# Substitutions in a minibinder against a molybdopterin synthase subunit

A lone tryptophan lies in a helix near the N terminus of the target, the molybdopterin synthase sulfur carrier subunit from Leeuwenhoekiella. With a nearby tyrosine and phenylalanine, it offered an aromatic surface to a 63-residue minibinder with two main helices.

Target sequence: MLIRPKLWLKYKRLFNMEVTLKYFGQLVDVMGSHEEIRSIKAQNTQELLEHLQAQYAISHIPFQLAINQKLVDAEENVKLNEGDVVALLPPYAGG

Starting binder: SDYFNPDLPYAERSRRRRVHFQGRVYRMIRRGASEAELDRLMERYFAVLARIRREEEARRAAQ

Predicted complex (target, then binder):
Amino acid sequence: MLIRPKLWLKYKRLFNMEVTLKYFGQLVDVMGSHEEIRSIKAQNTQELLEHLQAQYAISHIPFQLAINQKLVDAEENVKLNEGDVVALLPPYAGG
Amino acid sequence: SDYFNPDLPYAERSRRRRVHFQGRVYRMIRRGASEAELDRLMERYFAVLARIRREEEARRAAQ
Repeated sequence: MLIRPKLWLKYKRLFNMEVTLKYFGQLVDVMGSHEEIRSIKAQNTQELLEHLQAQYAISHIPFQLAINQKLVDAEENVKLNEGDVVALLPPYAGG
Repeated sequence: SDYFNPDLPYAERSRRRRVHFQGRVYRMIRRGASEAELDRLMERYFAVLARIRREEEARRAAQ
């Protein structure tokens, strides 16, 4: 039996990682820039989306994520790593 | 320590400090450290990260 595994998980989740967020389309106007370095507690794409949607009043703007130029499926929860580049891509209007 | 090498990319400096502090937290938990002690260590980690971020922002602004 691992000693105090719940305590370790509690503190491990507090470590931030640095990612670059890139904004496209109308998100640029909402966020105020095309790109920023952000310190995040999120460990995966689902946690990142929840944070961004709660904090920036963007829950009404649908968008997908791409990590290091690879699209993330809507149903997929992908692990984030230090230095990742995360693009927030609103849907293309033509389609 | 590679933490003090200003030529390292920002993300690598941040990653190295995160790994370093995670190791310290793990060892303190294993030795029975209190949550108060762990909270103090976390405060130091966040202060170090904020410093590294400020230095990188200043570097980019100077370019």

Each trial altered the incumbent, the best design so far, and was compared with it. All structures and effects on binding were computed from a model's assessment of the interface, and none was measured.

## Trial 1: R18P/D39N

The predicted verdict on R18P/D39N was a large loss. Binder Arg18, in the first helix, had rested on target Phe15 and formed a salt bridge with target Glu82, while binder Asp39, in the second, had hydrogen-bonded to target Tyr11. The variant could not be placed reliably on the target. Proline removes the charge and may have distorted the helix, but the substitutions were not tested separately.

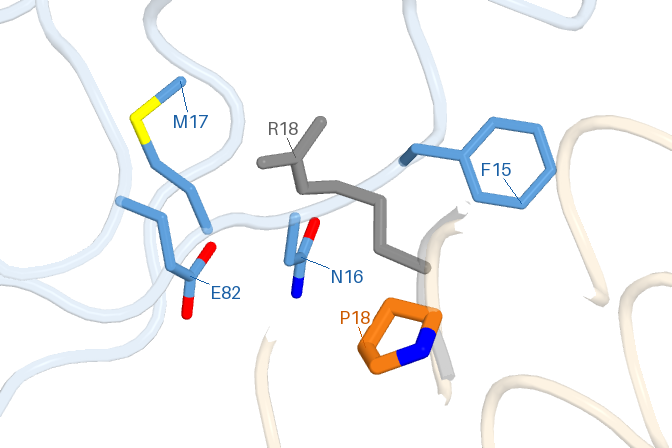
R18P laid onto the earlier design's pose, with the old side chain gray, the new one orange, and target Phe15, Asn16, Met17 and Glu82 blue. Dashes in these pictures mark polar contacts in a single prediction; only those that persist from model to model count as bonds in the text.

## Trial 2: Y26V

Y26V on the binder brought predicted binding down from the incumbent's level. Tyr26, in the binder's first helix, had lain against target Trp8, and no dependable arrangement emerged with valine. A short, branched side chain probably could not replace the contact between the rings.

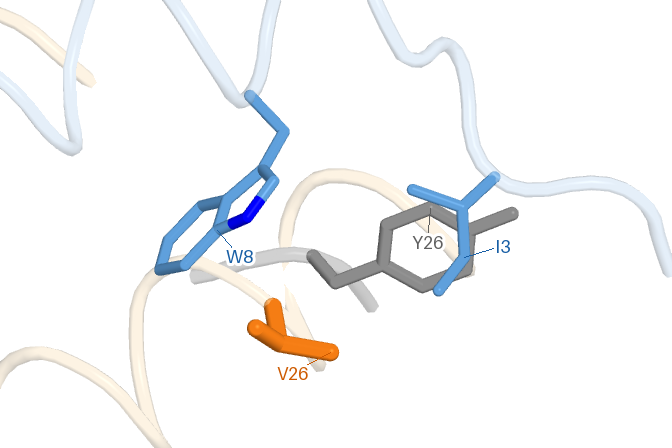
Y26V beside target Ile3 and Trp8.

## Trial 3: L38Y

The model suggested that L38Y left affinity lower than before. Leu38, in the binder's second helix, had nestled against target Leu7 and Tyr11. The variant's position was uncertain, but tyrosine may have been too bulky for this nonpolar space.

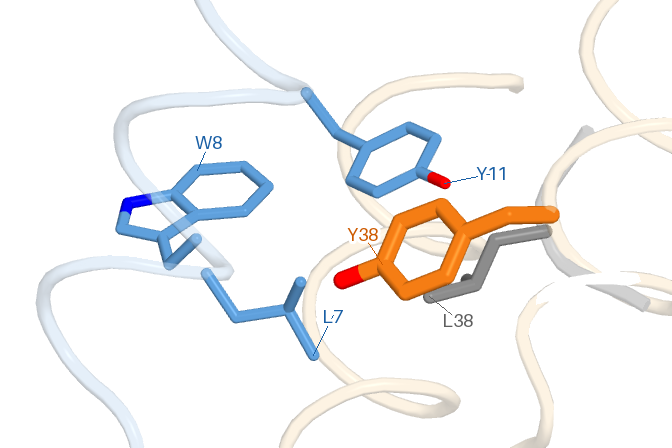
L38Y laid onto the earlier design's pose, with target Leu7, Trp8 and Tyr11.

## Trial 4: Q22W

Following Q22W, the binder was predicted to bind more weakly. Gln22, in its first helix, had leaned on target Phe15, and tryptophan yielded no trustworthy complex. Although aromatic rings often pack well together, there may have been no room for another here.

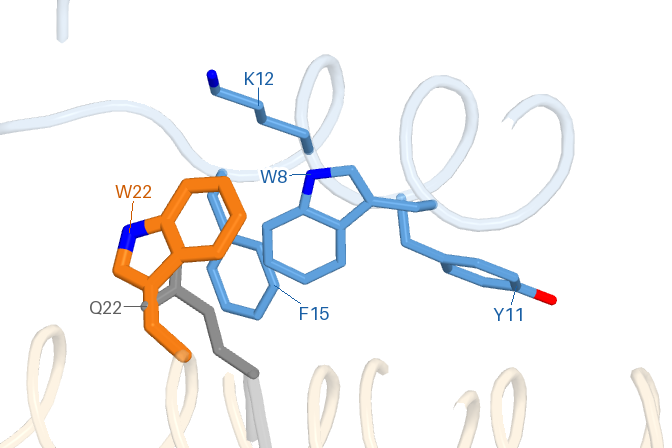
Q22W among target Trp8, Tyr11, Lys12 and Phe15.

## Trial 5: A11R

With A11R, computed binding persisted essentially unchanged. Ala11, early in the binder's first helix, had only grazed target Glu82. Arginine reached target Gly83, and binder Arg60 gained a salt bridge with target Glu35. These contacts brought no evident advantage, and the starting design remained the incumbent.

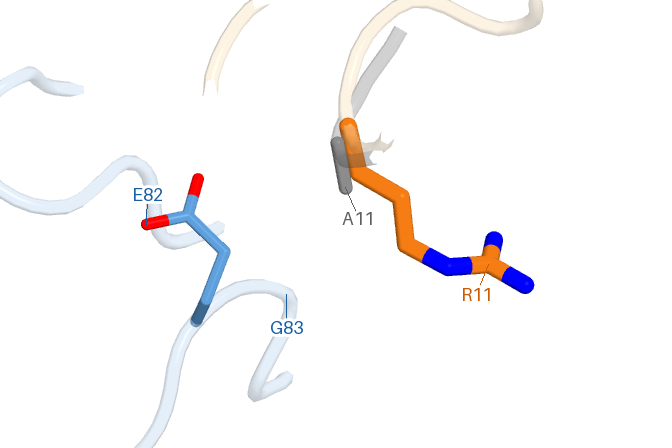
A11R near target Glu82 and Gly83.

## Trial 6: E57L

According to the model, binding after E57L moved sharply upward. Glu57, in the binder's second helix, had lacked a stable partner, whereas leucine settled against Ile37 on a target strand. Binder Arg53 also gained contact with that isoleucine and a hydrogen bond to target Ser39, and binder Leu49 met target Glu18. Covering the isoleucine with a nonpolar side chain probably steadied this end of the interface. E57L was carried forward.

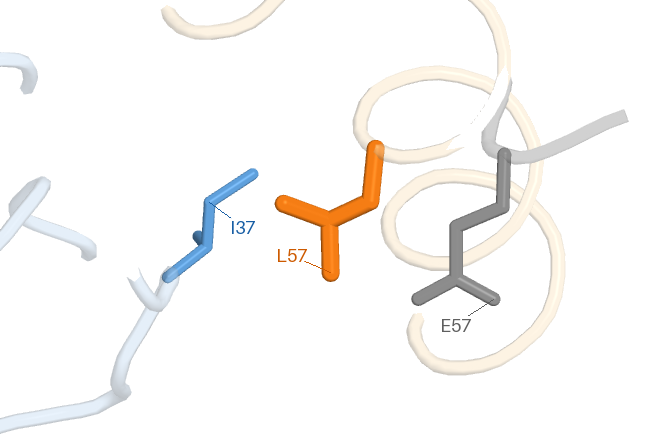
E57L beside target Ile37.

## Trial 7: R18E

For R18E, the computed verdict was a large loss. Binder Arg18 had paired with target Glu82 and contacted target Phe15, and with glutamate the model found no convincing complex. Reversing the charge probably replaced attraction with repulsion. Together with the first trial, this suggested a need for the arginine itself.

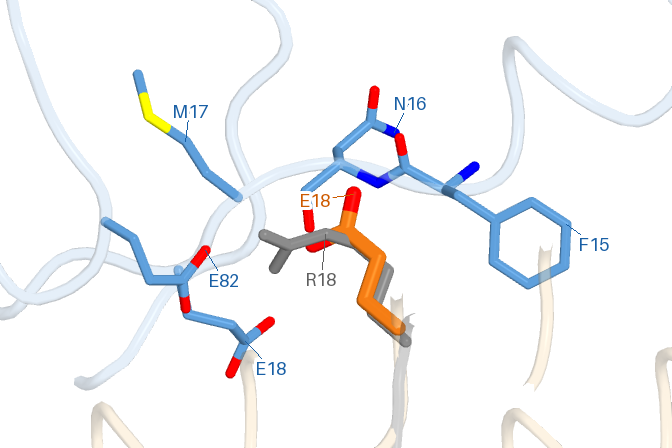
R18E laid onto the earlier design's pose, with target Phe15, Asn16, Met17, Glu18 and Glu82.

## Trial 8: L38F

L38F on the binder sent predicted binding far below the incumbent's. Leucine's fit against target Leu7 and Tyr11 gave way to an uncertain placement. Since both aromatic replacements fared poorly, the ring's size and shape were likelier causes than tyrosine's hydroxyl.

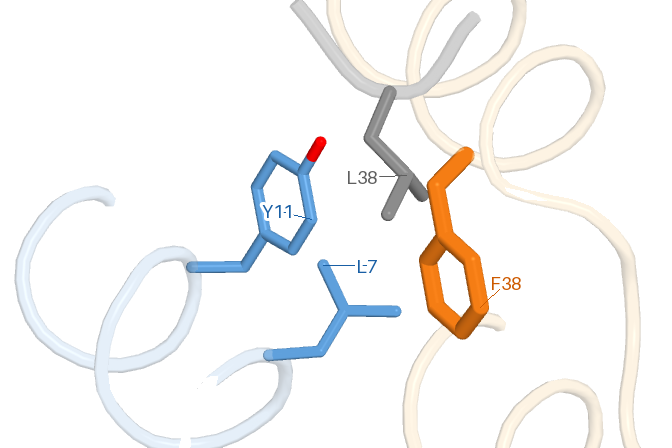
L38F beside target Leu7 and Tyr11.

## Trial 9: Y10F

The model indicated that Y10F left affinity higher than before. Tyr10, in the binder's first helix, had hydrogen-bonded to target Glu18 and touched target Ile37. Phenylalanine gave up the bond and lay against both residues, while binder Asp39 lost its packing against target Tyr11. The hydrogen bond may not have repaid the cost of taking polar groups out of water. Y10F joined E57L in the incumbent.

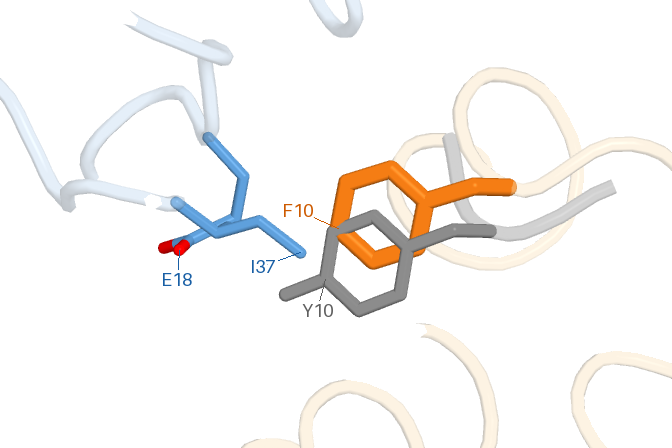
Y10F with target Glu18 and Ile37.

## Trial 10: I29F

Following I29F, the binder was expected to bind about as strongly as before. Like isoleucine, phenylalanine at this first-helix position contacted target Arg4, Leu7 and Trp8. A backbone hydrogen bond to that arginine appeared, as did a salt bridge from binder Asp39 to target Lys10, but binder Val25 and Leu38 lost touch with target Trp8 and Leu7, respectively. The changes apparently cancelled, and I29F was not kept.

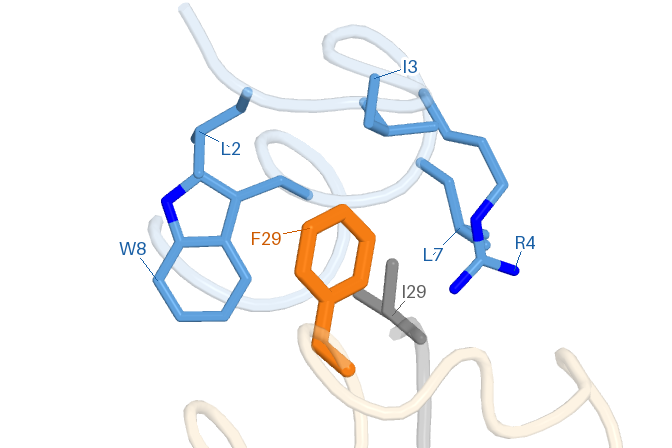
I29F among target Leu2, Ile3, Arg4, Leu7 and Trp8.

## Trial 11: F10M/L57M

With F10M/L57M, modelled binding deteriorated greatly. Binder Met10 still touched target Glu18 and Ile37, and binder Met57 still met that isoleucine, although binder Ser14 lost its hydrogen bond to target Glu82. The contacts did little to explain so large a drop. Flexible methionines may have packed less firmly, but neither could be singled out.

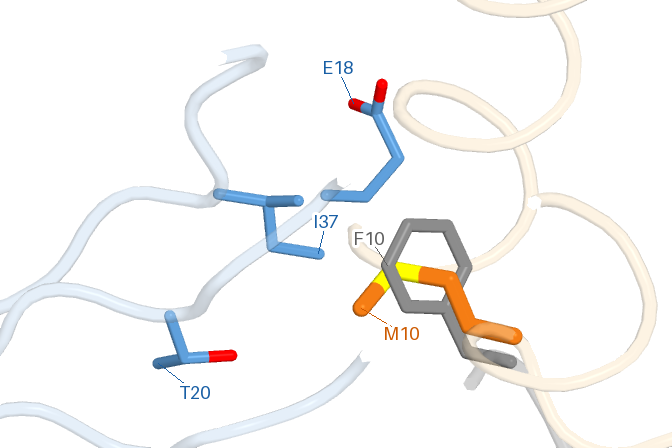
F10M with target Glu18, Thr20 and Ile37.

## Trial 12: F10L/L49N

In the model, binding after F10L/L49N moved downward. Binder Phe10 had packed against target Glu18 and Ile37, but leucine merely brushed the latter. In the second helix, binder Asn49 scarcely reached target Glu18, its predecessor's partner. Binder Ser14 switched its hydrogen bond from target Glu82 to Glu18, and binder Arg53 lost its bond to target Ser39. Reduced nonpolar packing at either substituted position could have been responsible.

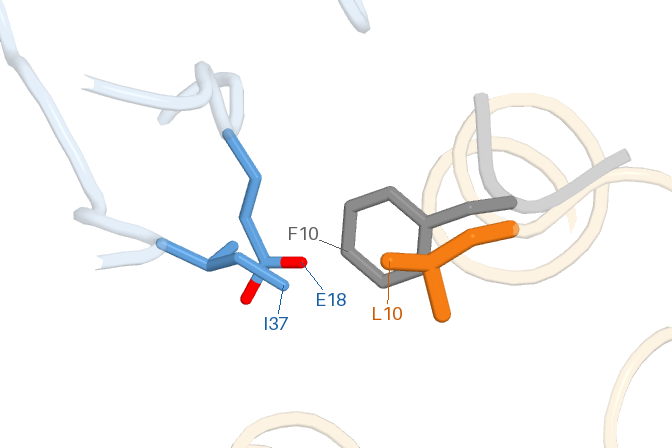
F10L with target Glu18 and Ile37.

## Trial 13: V25F

V25F was judged a loss in predicted binding. Val25, in the binder's first helix, had sat among target Trp8, Tyr11 and Phe15. Phenylalanine exchanged the tryptophan for target Leu14, which binder Phe46 also reached, while binder Phe21 and Met42 parted from target Phe15. The larger side chain seemed to disturb its neighbors' packing.

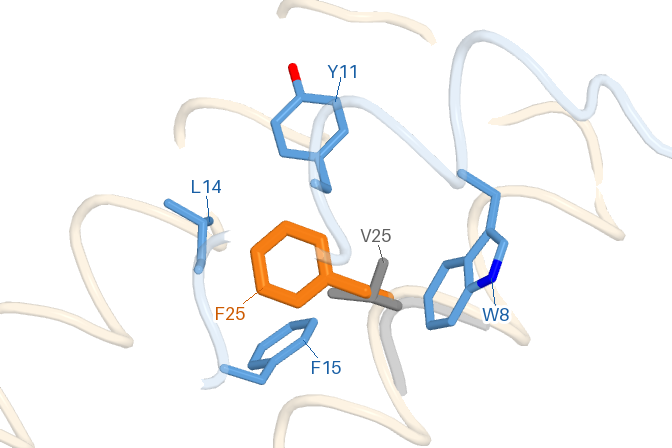
V25F among target Trp8, Tyr11, Leu14 and Phe15.

## Trial 14: S14Q/E43R

S14Q/E43R on the binder raised predicted binding above the incumbent's. Ser14, in the binder's first helix, had hydrogen-bonded to target Glu82, whereas the longer glutamine bonded to target Glu18. Binder Arg18, Gln22 and Arg53 gained packing against target Met17, Trp8 and Glu18, respectively, while binder Phe10 and Leu49 left that glutamate.

Position 43, in the binder's second helix, made no lasting target contact before or after. Glutamine thus offered the more visible explanation, but an effect of the charge reversal could not be excluded. Both substitutions were carried forward.

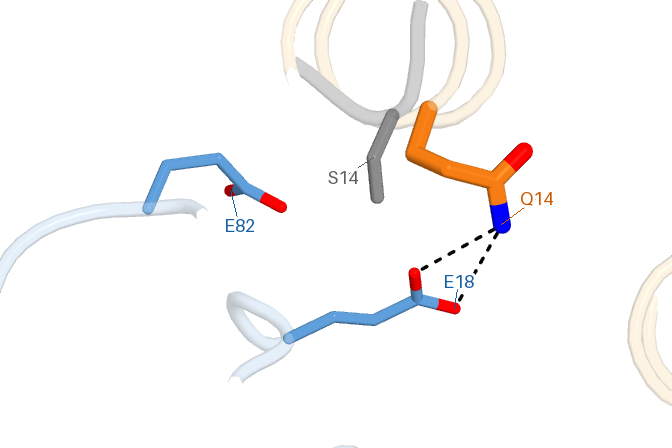
S14Q with target Glu18 and Glu82.

## Trial 15: E56Q

The model suggested that E56Q left affinity much lower than before. Glutamate and glutamine at this second-helix position both touched target Ile37, so the local contact did not explain the result. Elsewhere, binder Ala11 and Arg53 lost packing against target Glu82 and Glu18, respectively, and binder Arg60 lost its hydrogen bond to target Thr20. The negative charge may have helped orient those nearby arginines.

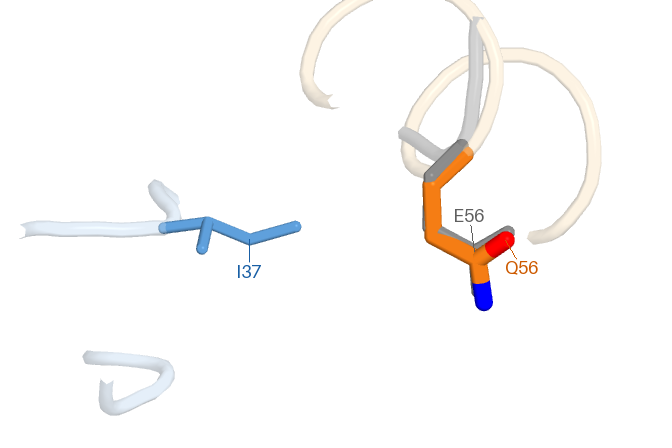
E56Q beside target Ile37.

## Trial 16: A33E

Following A33E, the binder was predicted to hold the target about as strongly as before. Ala33, in the loop between the binder's helices, had made a backbone hydrogen bond with target Arg4, whereas glutamate made only glancing contact. Opposite charges produced no salt bridge here, and alanine was retained.

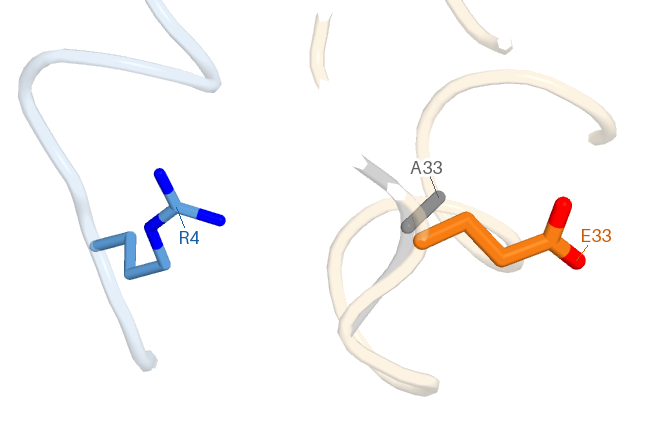
A33E near target Arg4.

## Y10F/S14Q/E43R/E57L

The best design overall carried Y10F/S14Q/E43R/E57L. Its predicted binding was far better than that of the start, and its interface was modelled with confidence.

Final binder: SDYFNPDLPFAERQRRRRVHFQGRVYRMIRRGASEAELDRLMRRYFAVLARIRREELARRAAQ

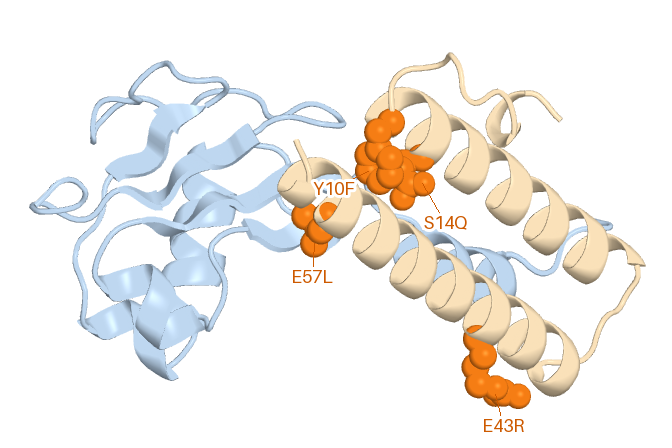
The final complex, with the target pale blue, the binder pale orange, and the side chains that differ from the start as orange spheres.

Around target Trp8, Tyr11 and Phe15, the predictions favored moderately sized side chains at binder Gln22, Val25 and Leu38, together with the ring of Tyr26. Target Glu82 called for the positive charge of binder Arg18. Around target Glu18 and Ile37, the preferred binder had a nonpolar ring at position 10, leucine at 57, glutamate at 56 and glutamine at 14, the last tested only alongside Arg43.

Binder positions 11, 29 and 33 tolerated the substitutions tried, without benefit. The predictions argued against placing aromatic rings at binder positions 22, 25 or 38, shrinking Tyr26, or giving up the charge of Arg18 or Glu56.